Side-chain substitutions in a minibinder against FliJ

Our target was FliJ from Aquaspirillaceae, a helical protein involved in exporting flagellar components. The site lay mainly along two helices and the loop between them, where aromatic and aliphatic side chains sat among charged ones, many of them arginines.

The target sequence: MPVSKYELLIRLAAEKCDDAAHAMNAARQRMETARQRLQQLAQFLADYLHRRIARGEQGMSSGQWVDYQQFIERLQEAIDLQRREVDSSQIAYDKATAAWQEARKKLKALEKLQEQEELRARLREAKREQKQTDEFAARIFRESRSRI

The starting minibinder, 94 residues long: DDDDDDDDADRVDRLLLRAIRDIARRFVRFVFRRFPDTPQARRVRRLLRAILARLERATDPDAALRALRQLPKIGFDFADRLDDDDDRRRRRRR

The two are predicted to dock like this:
Amino acid sequence: MPVSKYELLIRLAAEKCDDAAHAMNAARQRMETARQRLQQLAQFLADYLHRRIARGEQGMSSGQWVDYQQFIERLQEAIDLQRREVDSSQIAYDKATAAWQEARKKLKALEKLQEQEELRARLREAKREQKQTDEFAARIFRESRSRI
Amino acid sequence: DDDDDDDDADRVDRLLLRAIRDIARRFVRFVFRRFPDTPQARRVRRLLRAILARLERATDPDAALRALRQLPKIGFDFADRLDDDDDRRRRRRR
């Protein structure tokens, strides 16, 4: 074992906490990407619906109307797919955040155990020093009485 | 739980890329039916075809989305200029 077993355990827990933080940041980036993709698709749909060419002011043949409806349906399907990805990525981010919080709690618990052991070690050293002082005083007292 | 999330993300990317390609093809077909046979419209058609070809080659949904966003800027802006020109011509006939 290393000189302090808490030092190794704290290093390992800190590494796990760092790994969880990286996973949380990656999940946040996934969520932000999903939201940006959804916004781009929604803006494309909005632009299309507001343009004169899409409104059919000059009338459409049956084939043109079917093509228009299929285009809108496909675009709406892509938007729905991306809405589900936004929801899924939010859940993944929440899960990764919870995992990071748990790793951080474990790290803090180990740091508290180390602090408690350091306090116990200081108390043992103070007790040893008091014992040495008491033994010195007792030896000096015995030596004083013996010279008589 | 973690395996399901990774598989879903990969599946979503593949489905999104396929949808973007289909949307782009349908957009170009729809817009081309409305353009007149003029040199200006032929230049816009060539540009839209080049963007569509780049979009079809993309393997990353973000690259495909960037290309998809370029299509309405070029296609609809040209279509709007055609409609504005028609409106001005109709007013001048009075």
């Amino acid at each position: 074992m290393p000189v302090s077993k808490y030092e190794l355990l704290i290093r390992l827990a800190a590494e796990k906490c760092d790994d969880a933080a990286h996973a949380m940041n990656a999940a946040r980036q996934r969520m932000e990407t999903a939201r940006q993709r959804l916004q781009q698709l929604a803006q494309f749909l909005a632009d299309y619906l507001h343009r004169r060419i899409a409104r059919g002011e000059q009338g459409m043949s049956s084939g043109q109307w079917v093509d228009y409806q299929q285009f809108i349906e496909r675009l709406q399907e892509a938007i729905d797919l991306q809405r589900r990805e936004v929801d899924s990525s939010q859940i993944a981010y929440d899960k990764a955040t919870a995992a990071w919080q748990e790793a951080r709690k474990k790290l803090k618990a180990l740091e508290k155990l180390q602090e408690q052991e350091e306090l116990r070690a200081r108390l043992r050293e103070a007790k040893r020093e008091q014992k040495q002082t008491d033994e010195f005083a007792a030896r000096i007292f015995r030596e004083s009485r013996s010279r008589i | 739980d973690d395996d399901d999330d990774d598989d879903d993300a990969d599946r979503v990317d593949r489905l999104l890329l396929r949808a973007i390609r289909d949307i782009a093809r349908r957009f170009v077909r729809f817009v081309f039916r409305r353009f007149p046979d003029t040199p200006q419209a032929r230049r816009v058609r060539r540009l839209l075809r080049a963007i569509l070809a780049r979009l079809e080659r993309a393997t990353d949904p973000d690259a495909a989305l960037r290309a998809l966003r370029q299509l309405p800027k070029i296609g609809f802006d040209f279509a709007d200029r055609l409609d504005d020109d028609d409106d001005r011509r109709r007013r001048r006939r009075r």

All structures and binding effects here came from computational prediction, and none from laboratory measurement. Each candidate was made from the running best, initially the starting design, and compared with it. Substitutions always refer to the binder.

1. We began with P61F, early in binder helix 3, where the proline rested against target R37. The variant was predicted to lose affinity and was set aside. It had no reliable bound pose, so we could only infer that the position favored proline's compact, rigid ring.

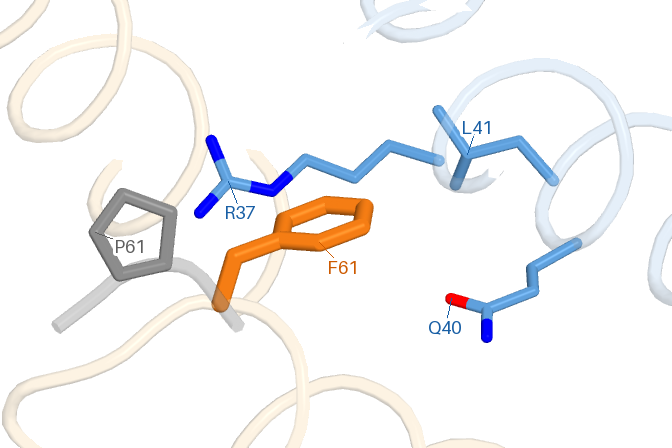
P61F near target R37, Q40 and L41, with the old side chain gray, the new one orange and target residues blue. Only one of the repeated predictions is pictured each time, with dashes for its possible hydrogen bonds; a bond that most other predictions lack is treated as absent in the text.

2. I23L changed a helix 1 isoleucine nestled against target F71, R74 and L75. It rendered the binder far less potent in the prediction and was dropped. No dependable complex emerged. Since leucine is the same size as isoleucine, this patch was probably sensitive to where the side chain branched.

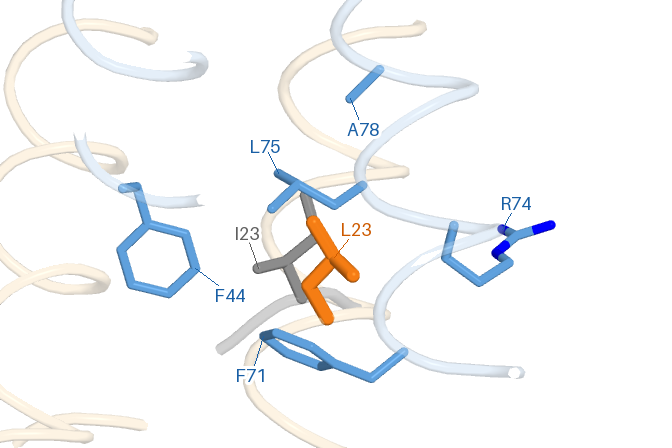
I23L among target F44, F71, R74, L75 and A78.

3. F30H replaced a helix 1 phenylalanine that touched target Y48, I53, M60 and Y68. For this binder, it was computed to hinder binding, and F30 stayed. The variant could not be placed with confidence, but a smaller, more polar ring plausibly suited those largely hydrophobic neighbors less well.

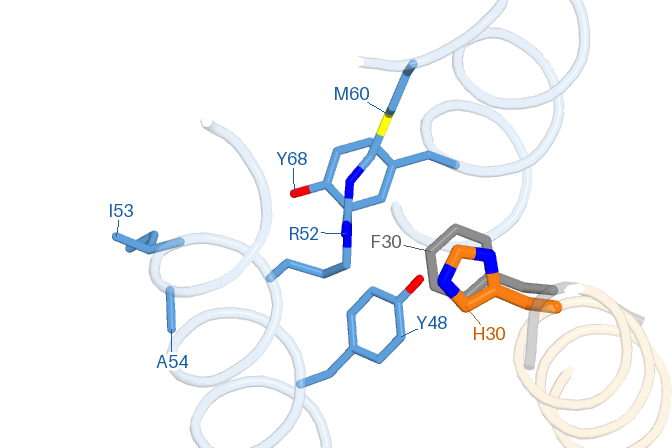
F30H with target residues including Y48, I53, M60 and Y68.

4. L15I altered the helix 1 leucine lying against target L81. The variant showed poorer predicted binding and was discarded. Its placement was uncertain. Isoleucine branches closer to the backbone, which may have compromised either that contact or the helix itself.

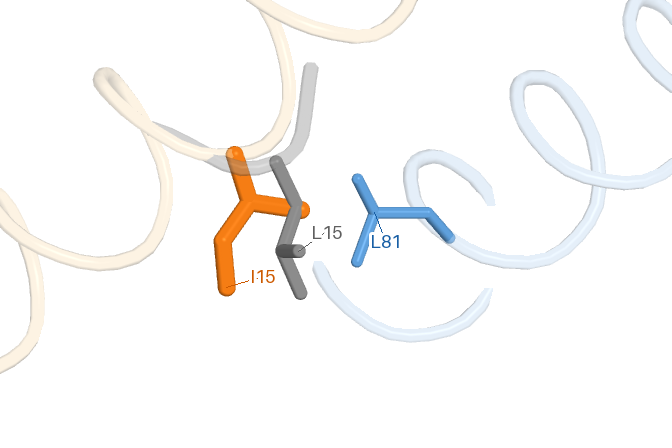
L15I beside target L81.

5. D22T/D62Q removed two acids: D22 in helix 1 had formed a salt bridge with target R74, and D62 in helix 3 another with target R37. The prediction was a large loss in affinity, so neither was kept. There was no trustworthy pose. Lost charge pairing was a likely cause, though this candidate could not separate the two substitutions.

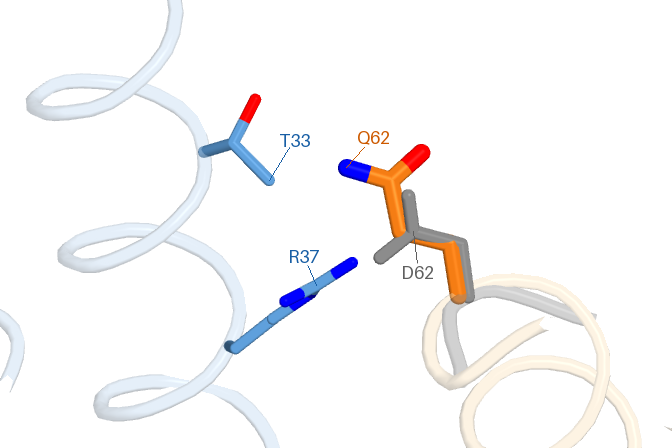
D62Q near target T33 and R37, with the variant laid onto the earlier design's pose.

6. R34M replaced a helix 1 arginine that leaned on target I53. It made the modelled binder more potent and became the running best. The methionine only grazed target Q58 and Q64, so contacts hardly explained the gain. Removing a positive charge near an arginine-rich surface may have helped.

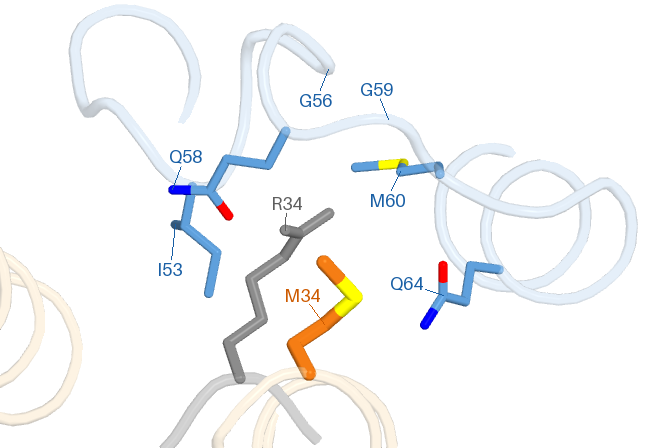
R34M with target residues including I53, Q58, M60 and Q64.

7. R57A/D80N changed a helix 2 arginine with no steady target contact and a helix 3 aspartate that by now only brushed target R51. The pair helped predicted binding, and both were carried forward. A57 also lacked steady contact, while N80 lightly touched target R55. Binder K73 and F76 gained contacts with target R51 and R52, respectively, and binder F30 lost target Y48. Helix 3 may have settled more favorably, but neither substitution could be credited alone.

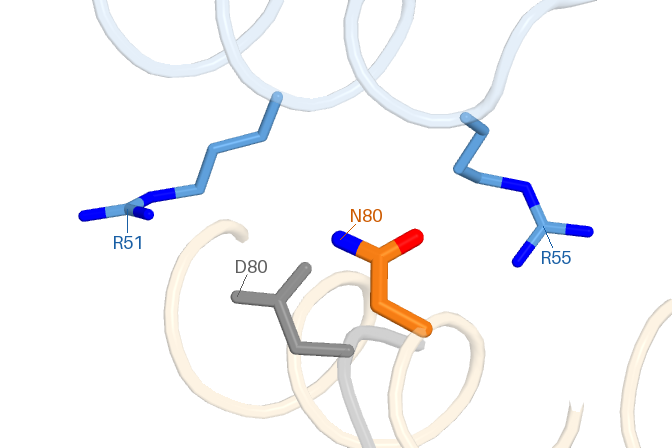
D80N beside target R51 and R55.

8. P61N returned to the proline against target R37. The variant showed poorer computed binding, so proline remained. Asparagine still touched that arginine, while binder F30 regained target Y48 and binder K73 lost target R51. With two very different replacements faring worse, proline's restraint on the backbone seemed the likelier asset.

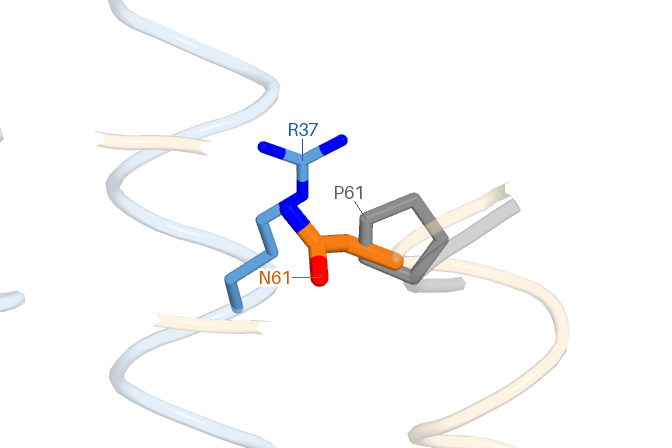
P61N beside target R37.

9. D77Y replaced the helix 3 aspartate that formed a salt bridge with target R51. Predicted affinity fell, and the candidate was dropped. Tyrosine found no steady partner, and binder K73 and F76 lost their contacts with target R51 and R52, although binder R69 reached target Q40. The salt bridge had probably helped hold this stretch against the target.

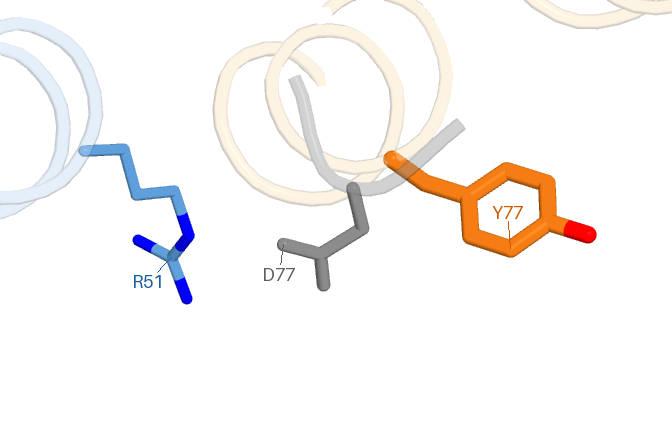
D77Y beside target R51.

10. L68F enlarged a helix 3 leucine touching target F44. It left the modelled binder about as potent as before, and the running best stood. Phenylalanine kept the same partner. Elsewhere, binder F30 gained target Y68 and binder I23 lost target F44, among other shifts that may have cancelled out.

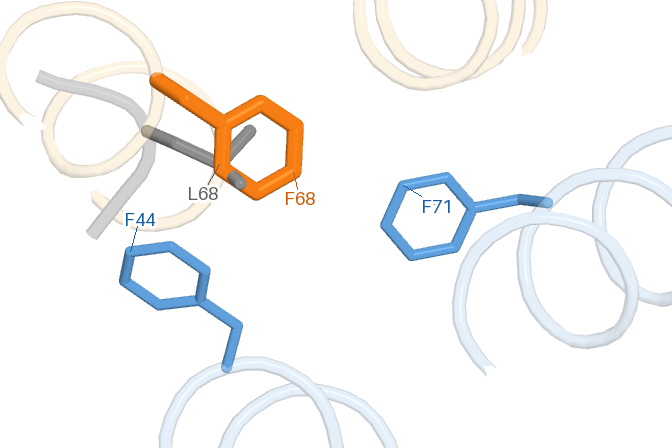
L68F near target F44 and F71.

11. M34L/L68Y changed the methionine, which now lay against target R55, and the leucine beside target F44. Together they were predicted to hinder binding severely, and neither was retained. No reliable pose was available. Tyrosine's hydroxyl might have been awkward to bury, or branched leucine might have fitted worse than flexible methionine, but the effects could not be separated.

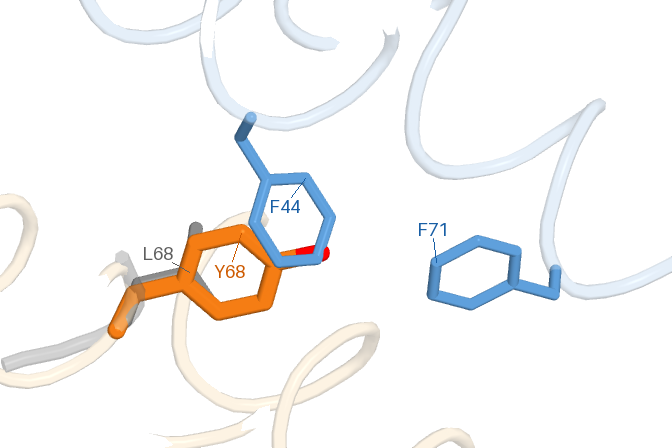
L68Y near target F44 and F71, with the variant superimposed on the earlier design's pose.

12. N80Y replaced the helix 3 asparagine that skimmed target R55. The variant showed poorer predicted binding, so N80 stayed. Tyrosine made no lasting contact, and the surrounding contacts shifted as they had with D77Y. This arginine-lined region seemed to suit a small polar group better than a bulky ring.

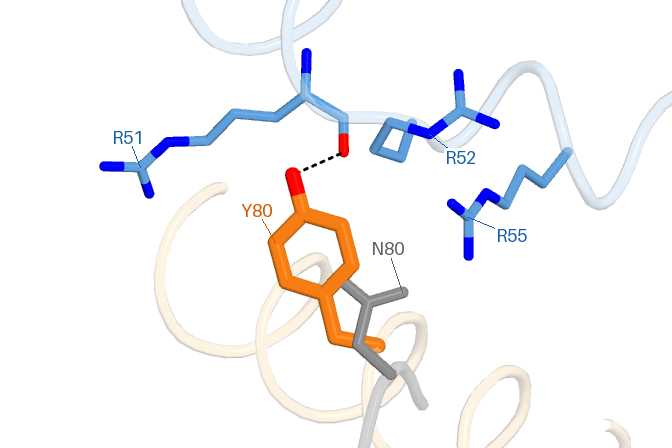
N80Y near target R51, R52 and R55.

13. D22Y exchanged the helix 1 aspartate that lay along target R74 and paired with its charge. Computed affinity was essentially unchanged, and the substitution was not adopted. Tyrosine kept the contact without the salt bridge, while binder R26 traded a hydrogen bond to target Q70 for a salt bridge with target D67 and no longer sat near target R74's like charge. Such adjustments may have compensated.

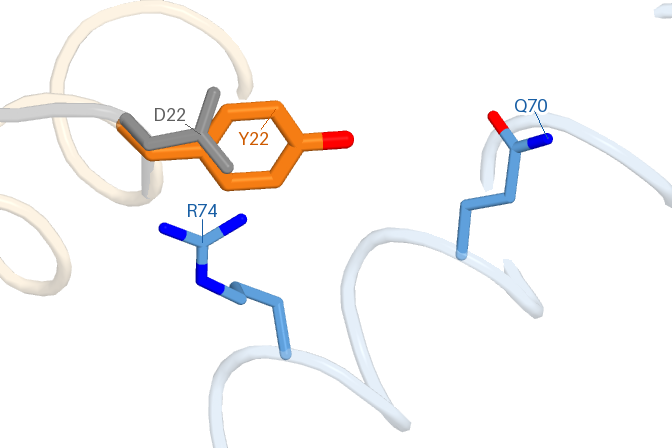
D22Y beside target Q70 and R74.

14. D62K reversed the charge of the helix 3 aspartate paired with target R37. It was predicted to render the binder far less potent and was rejected. The pose was unresolved, but repulsion between lysine and arginine was a natural explanation. This also cast suspicion on D62Q in candidate 5, without clearing D22T.

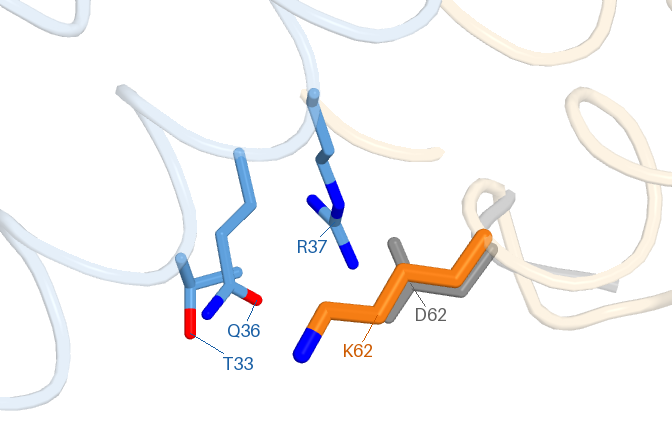
D62K near target T33, Q36 and R37, with the variant overlaid on the earlier design's pose.

15. F76M replaced a helix 3 phenylalanine touching target Y48, R51 and R52. It helped modelled binding and joined the running best. Methionine kept target Y48 and R51, while binder F27 gained target F44 and binder F30 gained target Y48 and M60. Binder L15 and I23 lost target L81 and F71, respectively. The slimmer side chain perhaps let the helix 1 rings settle closer.

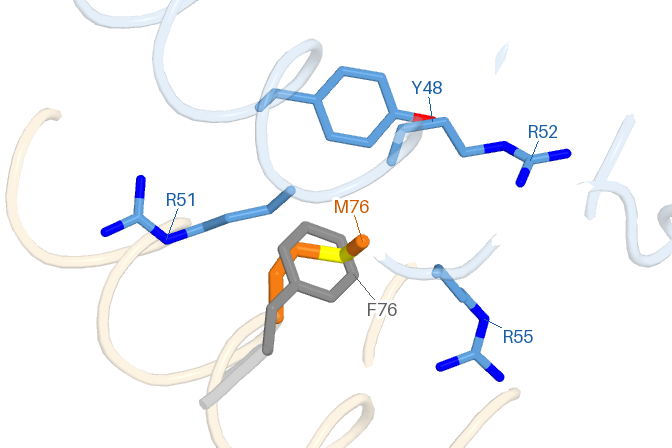
F76M among target Y48, R51, R52 and R55.

16. D13N neutralized a helix 1 aspartate that formed a salt bridge with target R37. The variant showed roughly unchanged predicted binding and was not kept. Asparagine made a hydrogen bond to the same arginine, suggesting that a neutral polar partner sufficed here.

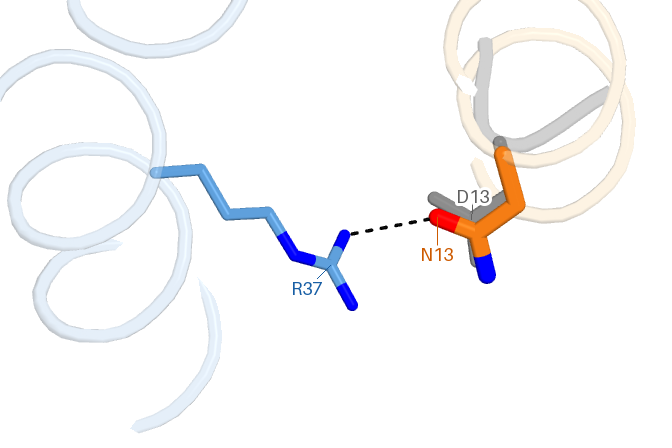
D13N beside target R37.

The best design overall was candidate 15, carrying R34M/R57A/F76M/D80N. It was predicted to bind far better than the starting design, with a confidently modelled interface.

Its sequence: DDDDDDDDADRVDRLLLRAIRDIARRFVRFVFRMFPDTPQARRVRRLLRAILARLEAATDPDAALRALRQLPKIGMDFANRLDDDDDRRRRRRR

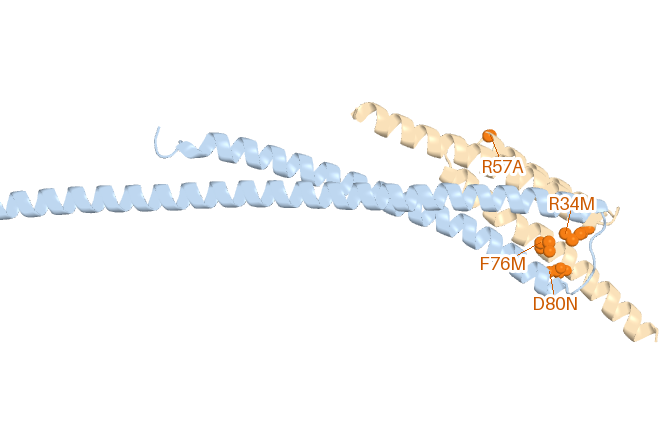
The final complex, with the target pale blue, the binder pale orange and side chains that differ from the start as orange spheres.

So what did this target want? The predictions favored a closely fitted hydrophobic center, with binder I23, F27, F30 and M76 covering target F44, Y48, M60, F71 and L75. Shape mattered: isoleucine was preferred at binder position 23, leucine at 15, phenylalanine at 30 and methionine at 76, while 68 accepted leucine or phenylalanine.

Around that center, they favored acids at binder positions 62 and 77, facing target R37 and R51, along with proline at 61, methionine at 34 and a small polar residue at 80. Binder R29, R33, R69 and D83 also formed salt bridges but were never varied. The charges at binder positions 13 and 22 appeared individually dispensable, so salt bridges were not equally valuable. The predictions argued against a positive charge at 62, tyrosine at 77 or 80, the pairs D22T/D62Q and M34L/L68Y, and treating leucine and isoleucine as interchangeable.